# Mutations in a nanobody designed against a Bacillales DUF3870 protein

A glutamate on a β-strand, with a second acidic side chain and an isoleucine nearby, marked the modelled binding site on the target, a DUF3870 domain-containing protein from Bacillales. No binding measurements were involved: every structure and effect described here was predicted.

Target sequence: MNQEKQNDQVLVAGFAQLPKGTPVFELQKVIGCVLVVDTQTHIIEKATFTFIQAITNEFLATIVEGRSIMDDLEVITKDMEKKLLIPPQKATIQSFVSARNRYLEER

Starting nanobody (VHH) sequence: QLQLQESGPGLVKPSETLSLTCTVSGGSISISGYYWGWIRQPPGKGLEWIGDITHHGNTVYNPSLENRVTISVDTSKNQFSLKLSSVTAADTAVYYCARRPLSNRNPVGADVRGQGTLVTVSS

Modelled complex:
Amino acid sequence: MNQEKQNDQVLVAGFAQLPKGTPVFELQKVIGCVLVVDTQTHIIEKATFTFIQAITNEFLATIVEGRSIMDDLEVITKDMEKKLLIPPQKATIQSFVSARNRYLEER
Amino acid sequence: QLQLQESGPGLVKPSETLSLTCTVSGGSISISGYYWGWIRQPPGKGLEWIGDITHHGNTVYNPSLENRVTISVDTSKNQFSLKLSSVTAADTAVYYCARRPLSNRNPVGADVRGQGTLVTVSS
């Protein structure tokens, strides 16, 4: 096999407004989702979110990394709904959907 | 710590299906951030990537083999498998199972690899 994957990557980001009245909104107003995606396989190779706390961003990465940005929207959002017991859950999901929409538009 | 062990028949007849299982011990296949994959080395040749699977079940195959390859994962058994259909003598090789971080972009690279098992395609 002679191909290398390095030339087939993109970085994509999406953002959503955090709910007013939460501690996170008072600190940053929005939450971002940043994904590194292989454009040939559509597999999310690396993910982070713009929460201040690393544990939150790392946990979210475990949900999305290794899944297809094209095919796995429903399973990703269901996992977030099930596993994110935090007030900005919906905003977090929206930031991922925003990143995914950007990926689909720029392809 | 983490170990991978290939298992399956060492002899396969032409036109049949080569079937191998990789058993993961000393760790869990259900962790995120990794490809679980198959690589082979035909006699006297370099390593050839066959394909990968994530623990969620997403697969990526070598385009030259994709119409004959199926890779599956069974997280409850801590195993993943390879099926290669319609084999010929050209499929004789040492087959390795491997774990590779998603960030490692070399398809034949691995941070953990099995010892390999020789599969011979012969009448």

Residues were numbered sequentially along each chain. That target glutamate, Glu45, and nearby Asp38 formed salt bridges with Arg105 in the binder's CDR3 loop. CDR2 lay against target Thr41, Ile43, Gly66, Arg67 and Asp72, while CDR1 touched target Thr62. Each step was made from, and compared with, the baseline, meaning the best design so far.

## 1. Binder positions 32, 56, 105 and 107

Asparagine in place of Ser32, phenylalanine in place of His56, glycine in place of Arg105 and alanine in place of Pro107 were together predicted to diminish binding. No reliable pose emerged. Glycine could not supply Arg105's salt bridges, a plausible but unisolated cause.

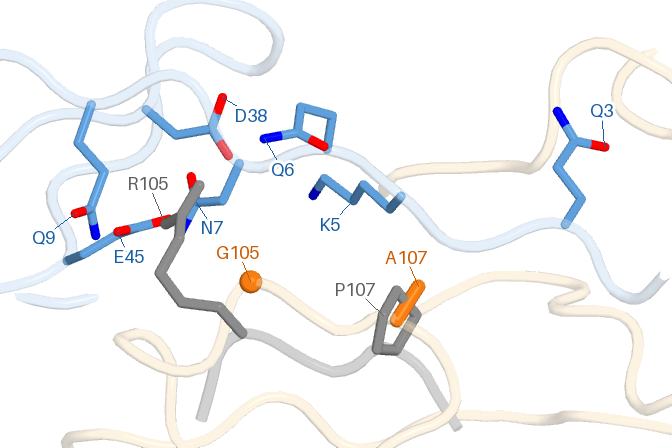
Glycine in place of Arg105 and alanine in place of Pro107, with old side chains gray, new ones orange and target residues, including Lys5, Asp38 and Glu45, blue. In every panel, a dashed line is a polar contact in that particular model; some don't hold up in repeat predictions, and the text doesn't count them.

## 2. Binder position 56

Phenylalanine in place of His56, alone, was predicted to boost binding. Histidine had hydrogen-bonded to target Arg67 and rested against it; phenylalanine kept only the packing. Its larger, nonpolar ring may have covered the arginine better. This design became the baseline.

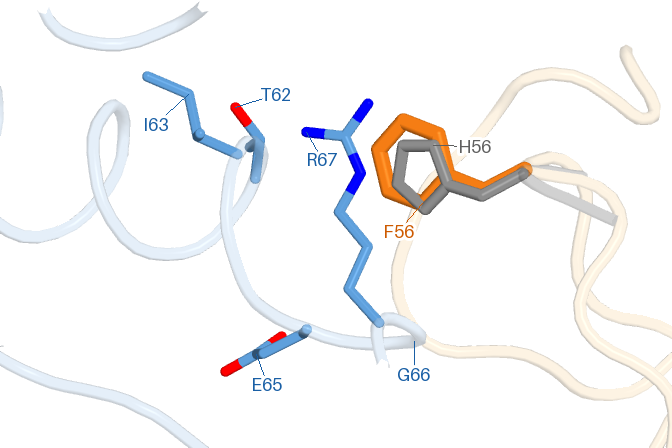
Phenylalanine in place of His56, beside target Gly66 and Arg67.

## 3. Binder position 108

Isoleucine in place of Val108 left predicted binding about the same. Neither residue made a steady contact with the target, and valine was retained.

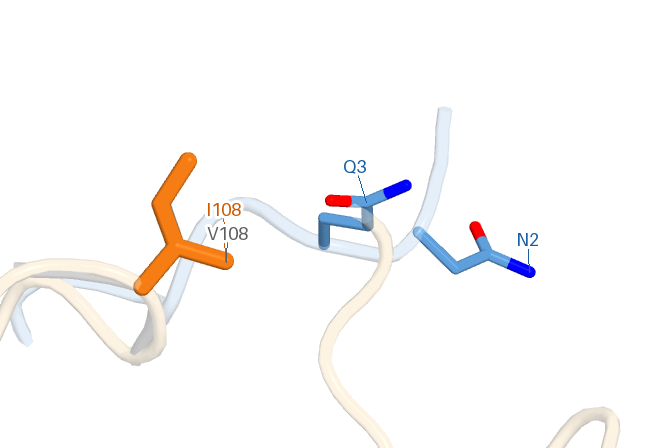
Isoleucine in place of Val108, with target Asn2 and Gln3.

## 4. Binder positions 35, 54, 56 and 102

Arginine in place of Tyr35, alanine in place of Thr54, and histidine in place of both Phe56 and Leu102 were predicted to diminish binding sharply. The binder could not be placed confidently. The set reversed step 2, replaced the threonine hydrogen-bonded to the backbone of target Gly66, and removed the leucine lying against target Glu45 and Glu65.

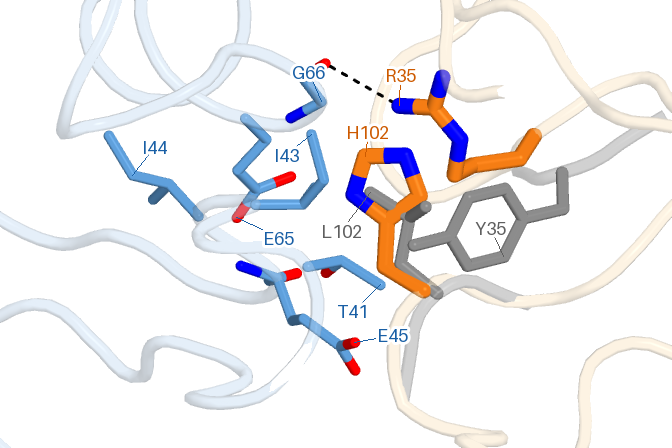
Histidine in place of Leu102 and arginine in place of Tyr35, with target Ile43, Glu45 and Glu65.

## 5. Binder position 32

Lysine in place of Ser32 was predicted to diminish binding greatly. Serine had touched target Thr62, whereas lysine formed a salt bridge with target Glu65 in a shifted pose. Binder Thr54 lost its hydrogen bond and packing with target Gly66 to binder Tyr35, and binder Phe56 moved from target Arg67 to Phe59. The new charge pair apparently did not compensate for displacing CDR2.

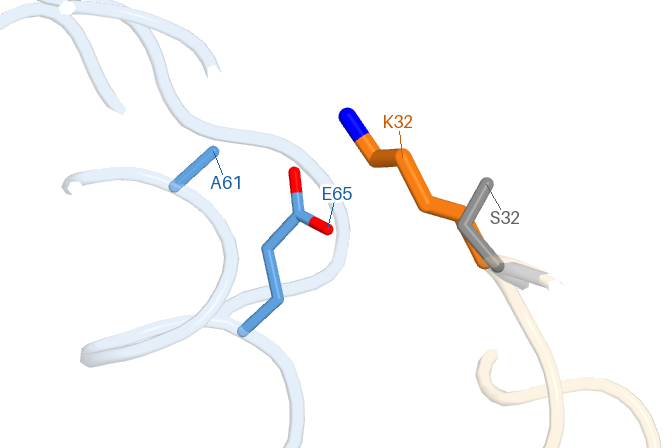
Lysine in place of Ser32 near target Ala61 and Glu65, with the old binder overlaid on the new pose.

## 6. Binder positions 32, 56, 58 and 105

Arginine in place of Ser32, isoleucine in place of Phe56, methionine in place of Asn58 and histidine in place of Arg105 were predicted to diminish binding severely. The pose was uncertain. Histidine, shorter and mostly neutral, probably substituted poorly for arginine at target Asp38 and Glu45, though any of the mutations could have contributed.

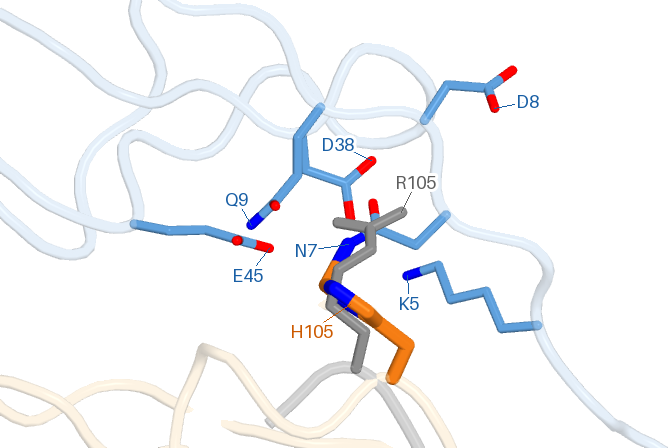
Histidine in place of Arg105, with target Gln9, Asp38 and Glu45.

## 7. Binder position 102

With tyrosine in place of Leu102, binding was predicted to diminish greatly. Leucine had rested on target Glu45 and Glu65; tyrosine met target Ile43, Glu45 and Gly66 in a different pose. Its hydroxyl may have been hard to accommodate in the original arrangement.

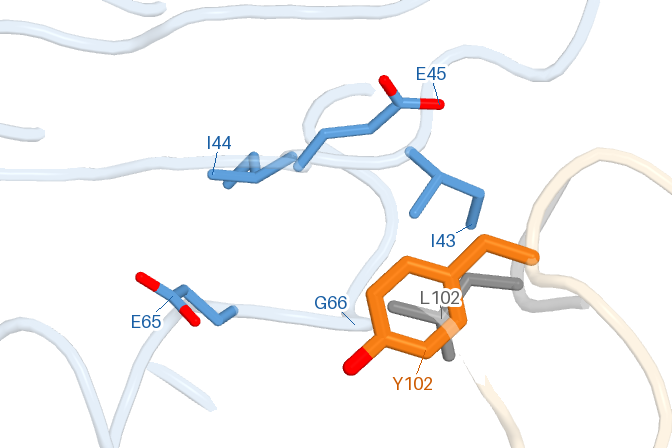
Tyrosine in place of Leu102 near target Ile43, Glu45 and Gly66, with the old binder overlaid on the new pose.

## 8. Binder positions 54 and 105

Glutamate in place of Thr54 and aspartate in place of Arg105 were predicted to diminish binding sharply. No dependable complex resulted. Target Asp38 and Glu45, formerly arginine's partners, may have repelled the aspartate, and threonine's hydrogen bond to target Gly66 was also given up.

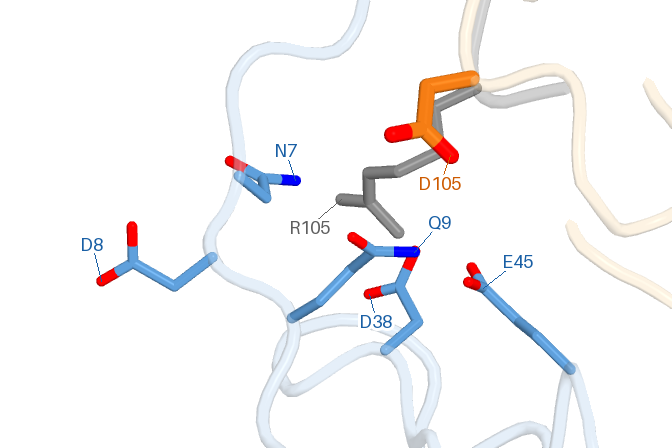
Aspartate in place of Arg105, overlaid on the earlier pose near target Asp38 and Glu45.

## 9. Binder positions 58, 60, 102 and 105

Phenylalanine in place of Asn58, lysine in place of Leu102, and glycine in place of both Val60 and Arg105 were predicted to diminish binding greatly. The glycines removed side chains that had reached target Thr41, Asp38 and Glu45, but the pose was unresolved and no single cause could be assigned.

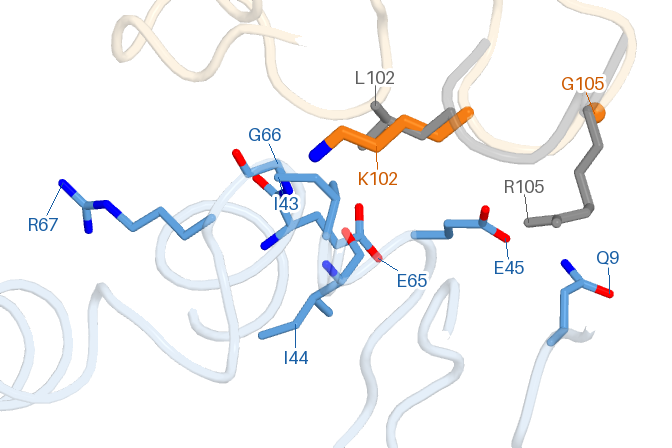
Lysine in place of Leu102 and glycine in place of Arg105, overlaid on the earlier pose near target Gln9, Glu45 and Glu65.

## 10. Binder positions 32, 102, 105 and 107

Glutamine in place of Ser32, proline in place of Leu102, serine in place of Arg105 and methionine in place of Pro107 were predicted to diminish binding severely. Placement was again unreliable. Serine lacked the charge to pair with target Asp38 and Glu45, and proline may have distorted CDR3.

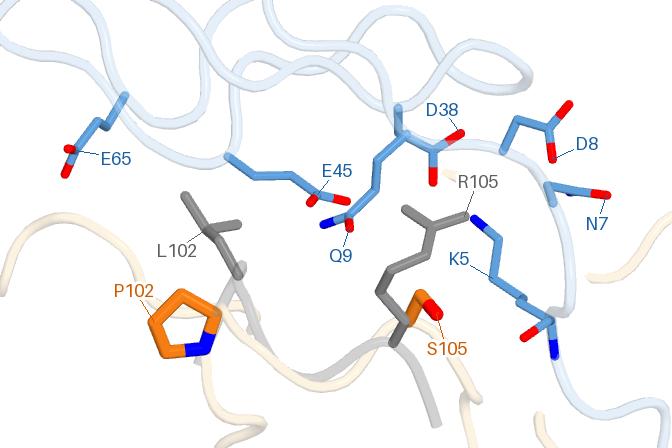
Serine in place of Arg105 and proline in place of Leu102, overlaid on the earlier pose near target Asp38, Glu45 and Glu65.

## 11. Binder positions 32 and 107

Threonine in place of Ser32 and tryptophan in place of Pro107 were predicted to diminish binding. Threonine preserved the contact with target Thr62. Where proline had grazed target Gln3, tryptophan formed a backbone hydrogen bond with it and leaned on target Lys5. These contacts did not explain the decline.

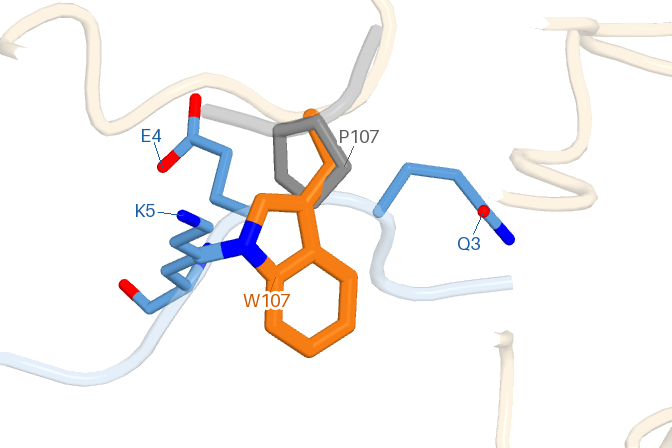
Tryptophan in place of Pro107, with target Gln3, Glu4 and Lys5.

## 12. Binder position 60

Methionine in place of Val60 was predicted to diminish binding greatly. Both residues lay against target Thr41, so the contacts offered no explanation. Compact valine may simply have fitted better than a long, flexible chain.

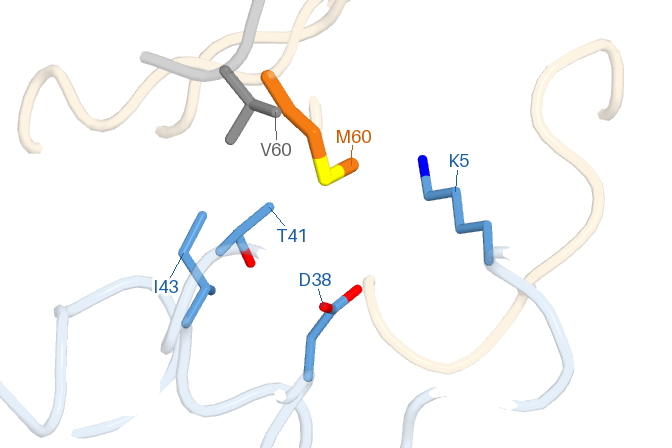
Methionine in place of Val60, with target Thr41 and Ile43.

## 13. Binder position 58

With tyrosine in place of Asn58, binding was predicted to diminish sharply. Asparagine had touched target Ile43 and hydrogen-bonded to target Asp72; the variant had no trustworthy pose. A rigid ring may have suited this space poorly. The step 2 design remained the baseline.

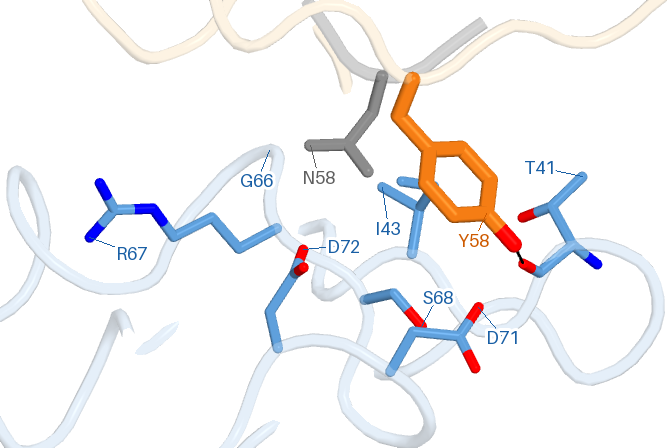
Tyrosine in place of Asn58, with target Ile43, Arg67 and Asp72.

## 14. Binder positions 58 and 102

Lysine in place of Asn58 and phenylalanine in place of Leu102 were together predicted to boost binding. Lysine turned the hydrogen bond with target Asp72 into a salt bridge and lay along target Ile43 and Arg67. Phenylalanine, lacking the hydroxyl tried in step 7, kept leucine's contacts with target Glu45 and Glu65 and added Gly66.

Elsewhere, binder Tyr35 gained a hydrogen bond to target Glu45, and CDR2 packed more extensively, although binder Ser32 lost contact with target Thr62. Charge pairing and broader packing may both have helped. Both mutations entered the baseline.

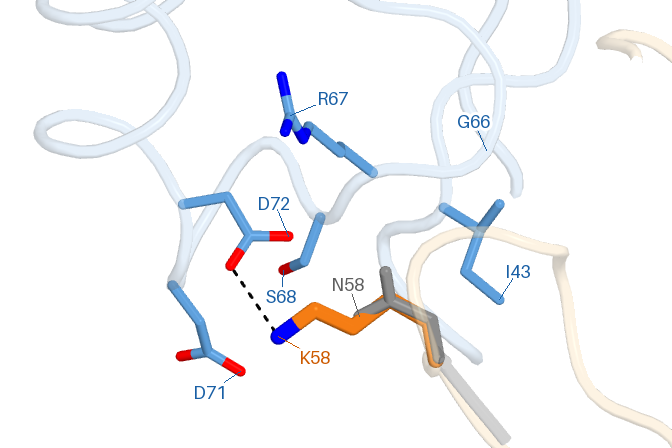
Lysine in place of Asn58, with target Ile43, Arg67 and Asp72.

## 15. Binder positions 33, 58, 107 and 109

Lysine in place of Gly33, histidine in place of Lys58, arginine in place of Pro107 and alanine in place of Gly109 were predicted to diminish binding greatly. Lys33 gained a salt bridge to target Glu65, but His58 reduced the one with target Asp72 to a hydrogen bond, a possible contributor. Arg107 exchanged proline's packing against target Gln3 and Lys5 for glancing contacts elsewhere. Position 109 still made no steady contact.

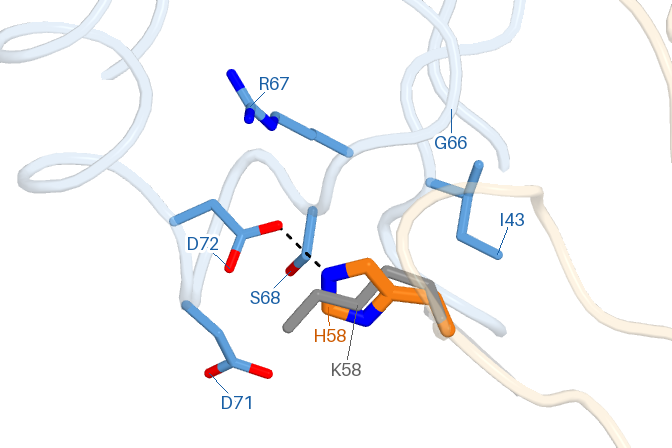
Histidine in place of Lys58, with target Arg67, Ser68 and Asp72.

## 16. Binder positions 60 and 105

Alanine in place of Val60 and threonine in place of Arg105 were predicted to diminish binding. Alanine still touched target Thr41, but threonine had no lasting target contact. Losing the salt bridges to target Asp38 and Glu45 was a likely cause, though it was not tested separately.

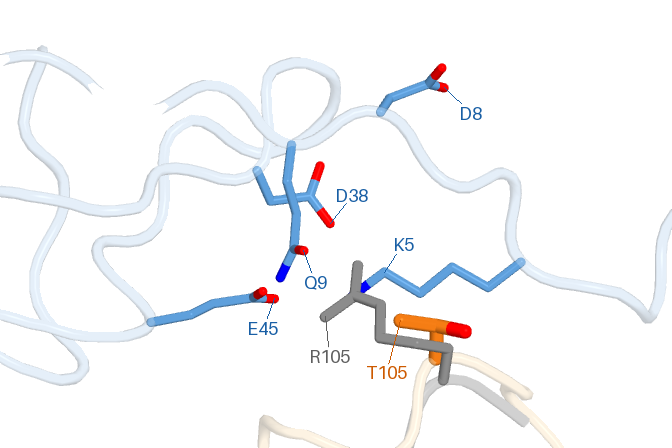
Threonine in place of Arg105, with target Gln9, Asp38 and Glu45.

## 17. Binder position 60

Leucine in place of Val60 was predicted to diminish binding. It kept the contact with target Thr41 and also reached Ile43. As with methionine, the longer side chain may have fitted less comfortably.

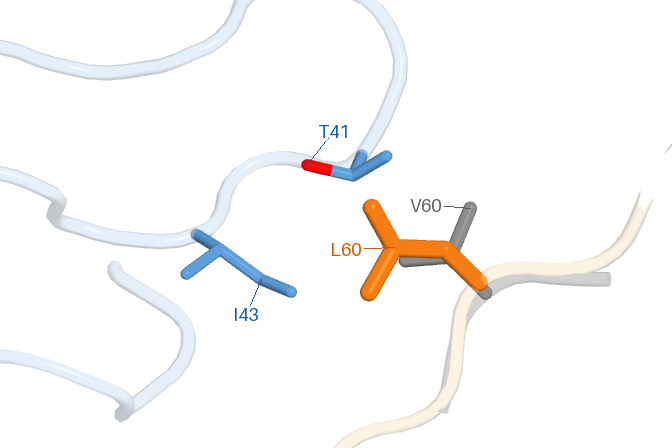
Leucine in place of Val60, with target Thr41 and Ile43.

## 18. Binder positions 29, 55, 107 and 108

Valine in place of Ile29, glutamine in place of His55, tyrosine in place of Pro107 and leucine in place of Val108 were predicted to boost binding. Gln55 hydrogen-bonded to the backbone of target Glu65, which histidine had only brushed. Tyr107 kept proline's contacts with target Gln3 and Lys5, added Glu4 and formed a backbone hydrogen bond with Gln3. Leu108 touched target Gln3 as valine had, and position 29 stayed out of steady contact.

Binder Arg105 also gained a backbone hydrogen bond with target Lys5, although binder Arg100 brought a like charge near that lysine. Replacing proline, which lacks a backbone NH, may have eased pairing with the target's N-terminal segment, but no mutation was isolated. All four were carried forward.

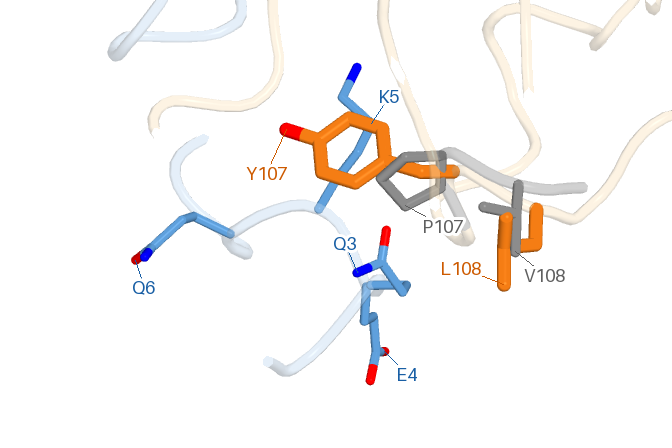
Tyrosine in place of Pro107 and leucine in place of Val108, with target Gln3, Glu4 and Lys5.

## 19. Binder position 107

Arginine in place of Tyr107 left predicted binding essentially unchanged. Its backbone hydrogen bond moved from target Gln3 to Glu4, and it rested against target Glu4 and Gln6. Binder Arg105 lost its hydrogen bond and packing with target Lys5, perhaps offset by that lysine's separation from binder Arg100. Tyrosine was retained.

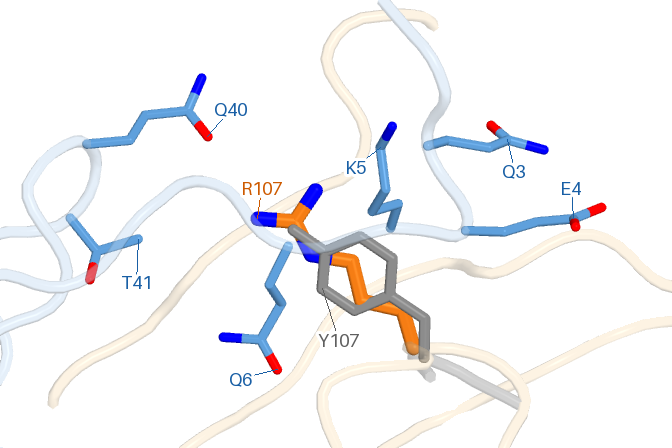
Arginine in place of Tyr107, with target Gln3, Glu4, Lys5 and Gln6.

## The final design and the target's preferences

The step 18 design was best overall, with a confidently modelled interface and predicted binding far better than at the start. Its new residues were Val29, Gln55, Phe56, Lys58, Phe102, Tyr107 and Leu108.

Final sequence: QLQLQESGPGLVKPSETLSLTCTVSGGSVSISGYYWGWIRQPPGKGLEWIGDITQFGKTVYNPSLENRVTISVDTSKNQFSLKLSSVTAADTAVYYCARRPFSNRNYLGADVRGQGTLVTVSS

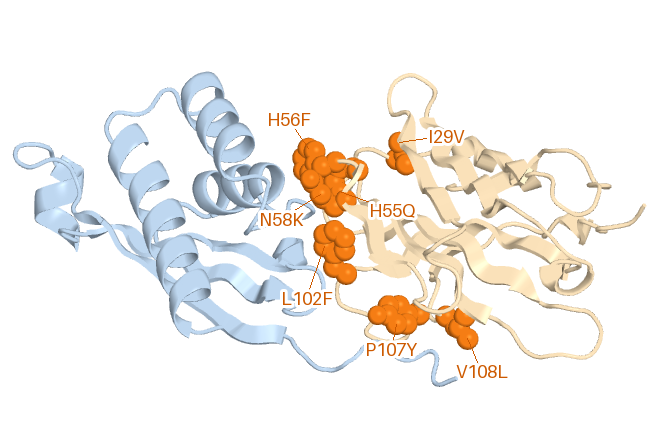
The final complex, with the target pale blue, the binder pale orange and side chains differing from the start as orange spheres.

The predictions favored long, positive side chains at binder position 105, facing target Asp38 and Glu45, and at 58, facing target Asp72. They favored phenylalanine at 56, against target Arg67, and, in combination with Lys58, at 102, over target Glu45, Glu65 and Gly66. Polar Thr54 and Gln55 on the binder hydrogen-bonded to the target's backbone, and compact Val60 suited target Thr41. At binder position 107, tyrosine and arginine paired comparably with the target's N-terminal backbone.

The predictions disfavored lysine at binder position 32, tyrosine at 58 or 102, and longer side chains at 60. Every variant lacking Arg105 also fared worse, although each carried other mutations. Added salt bridges or packing did not improve predicted binding when the binder's pose moved with them.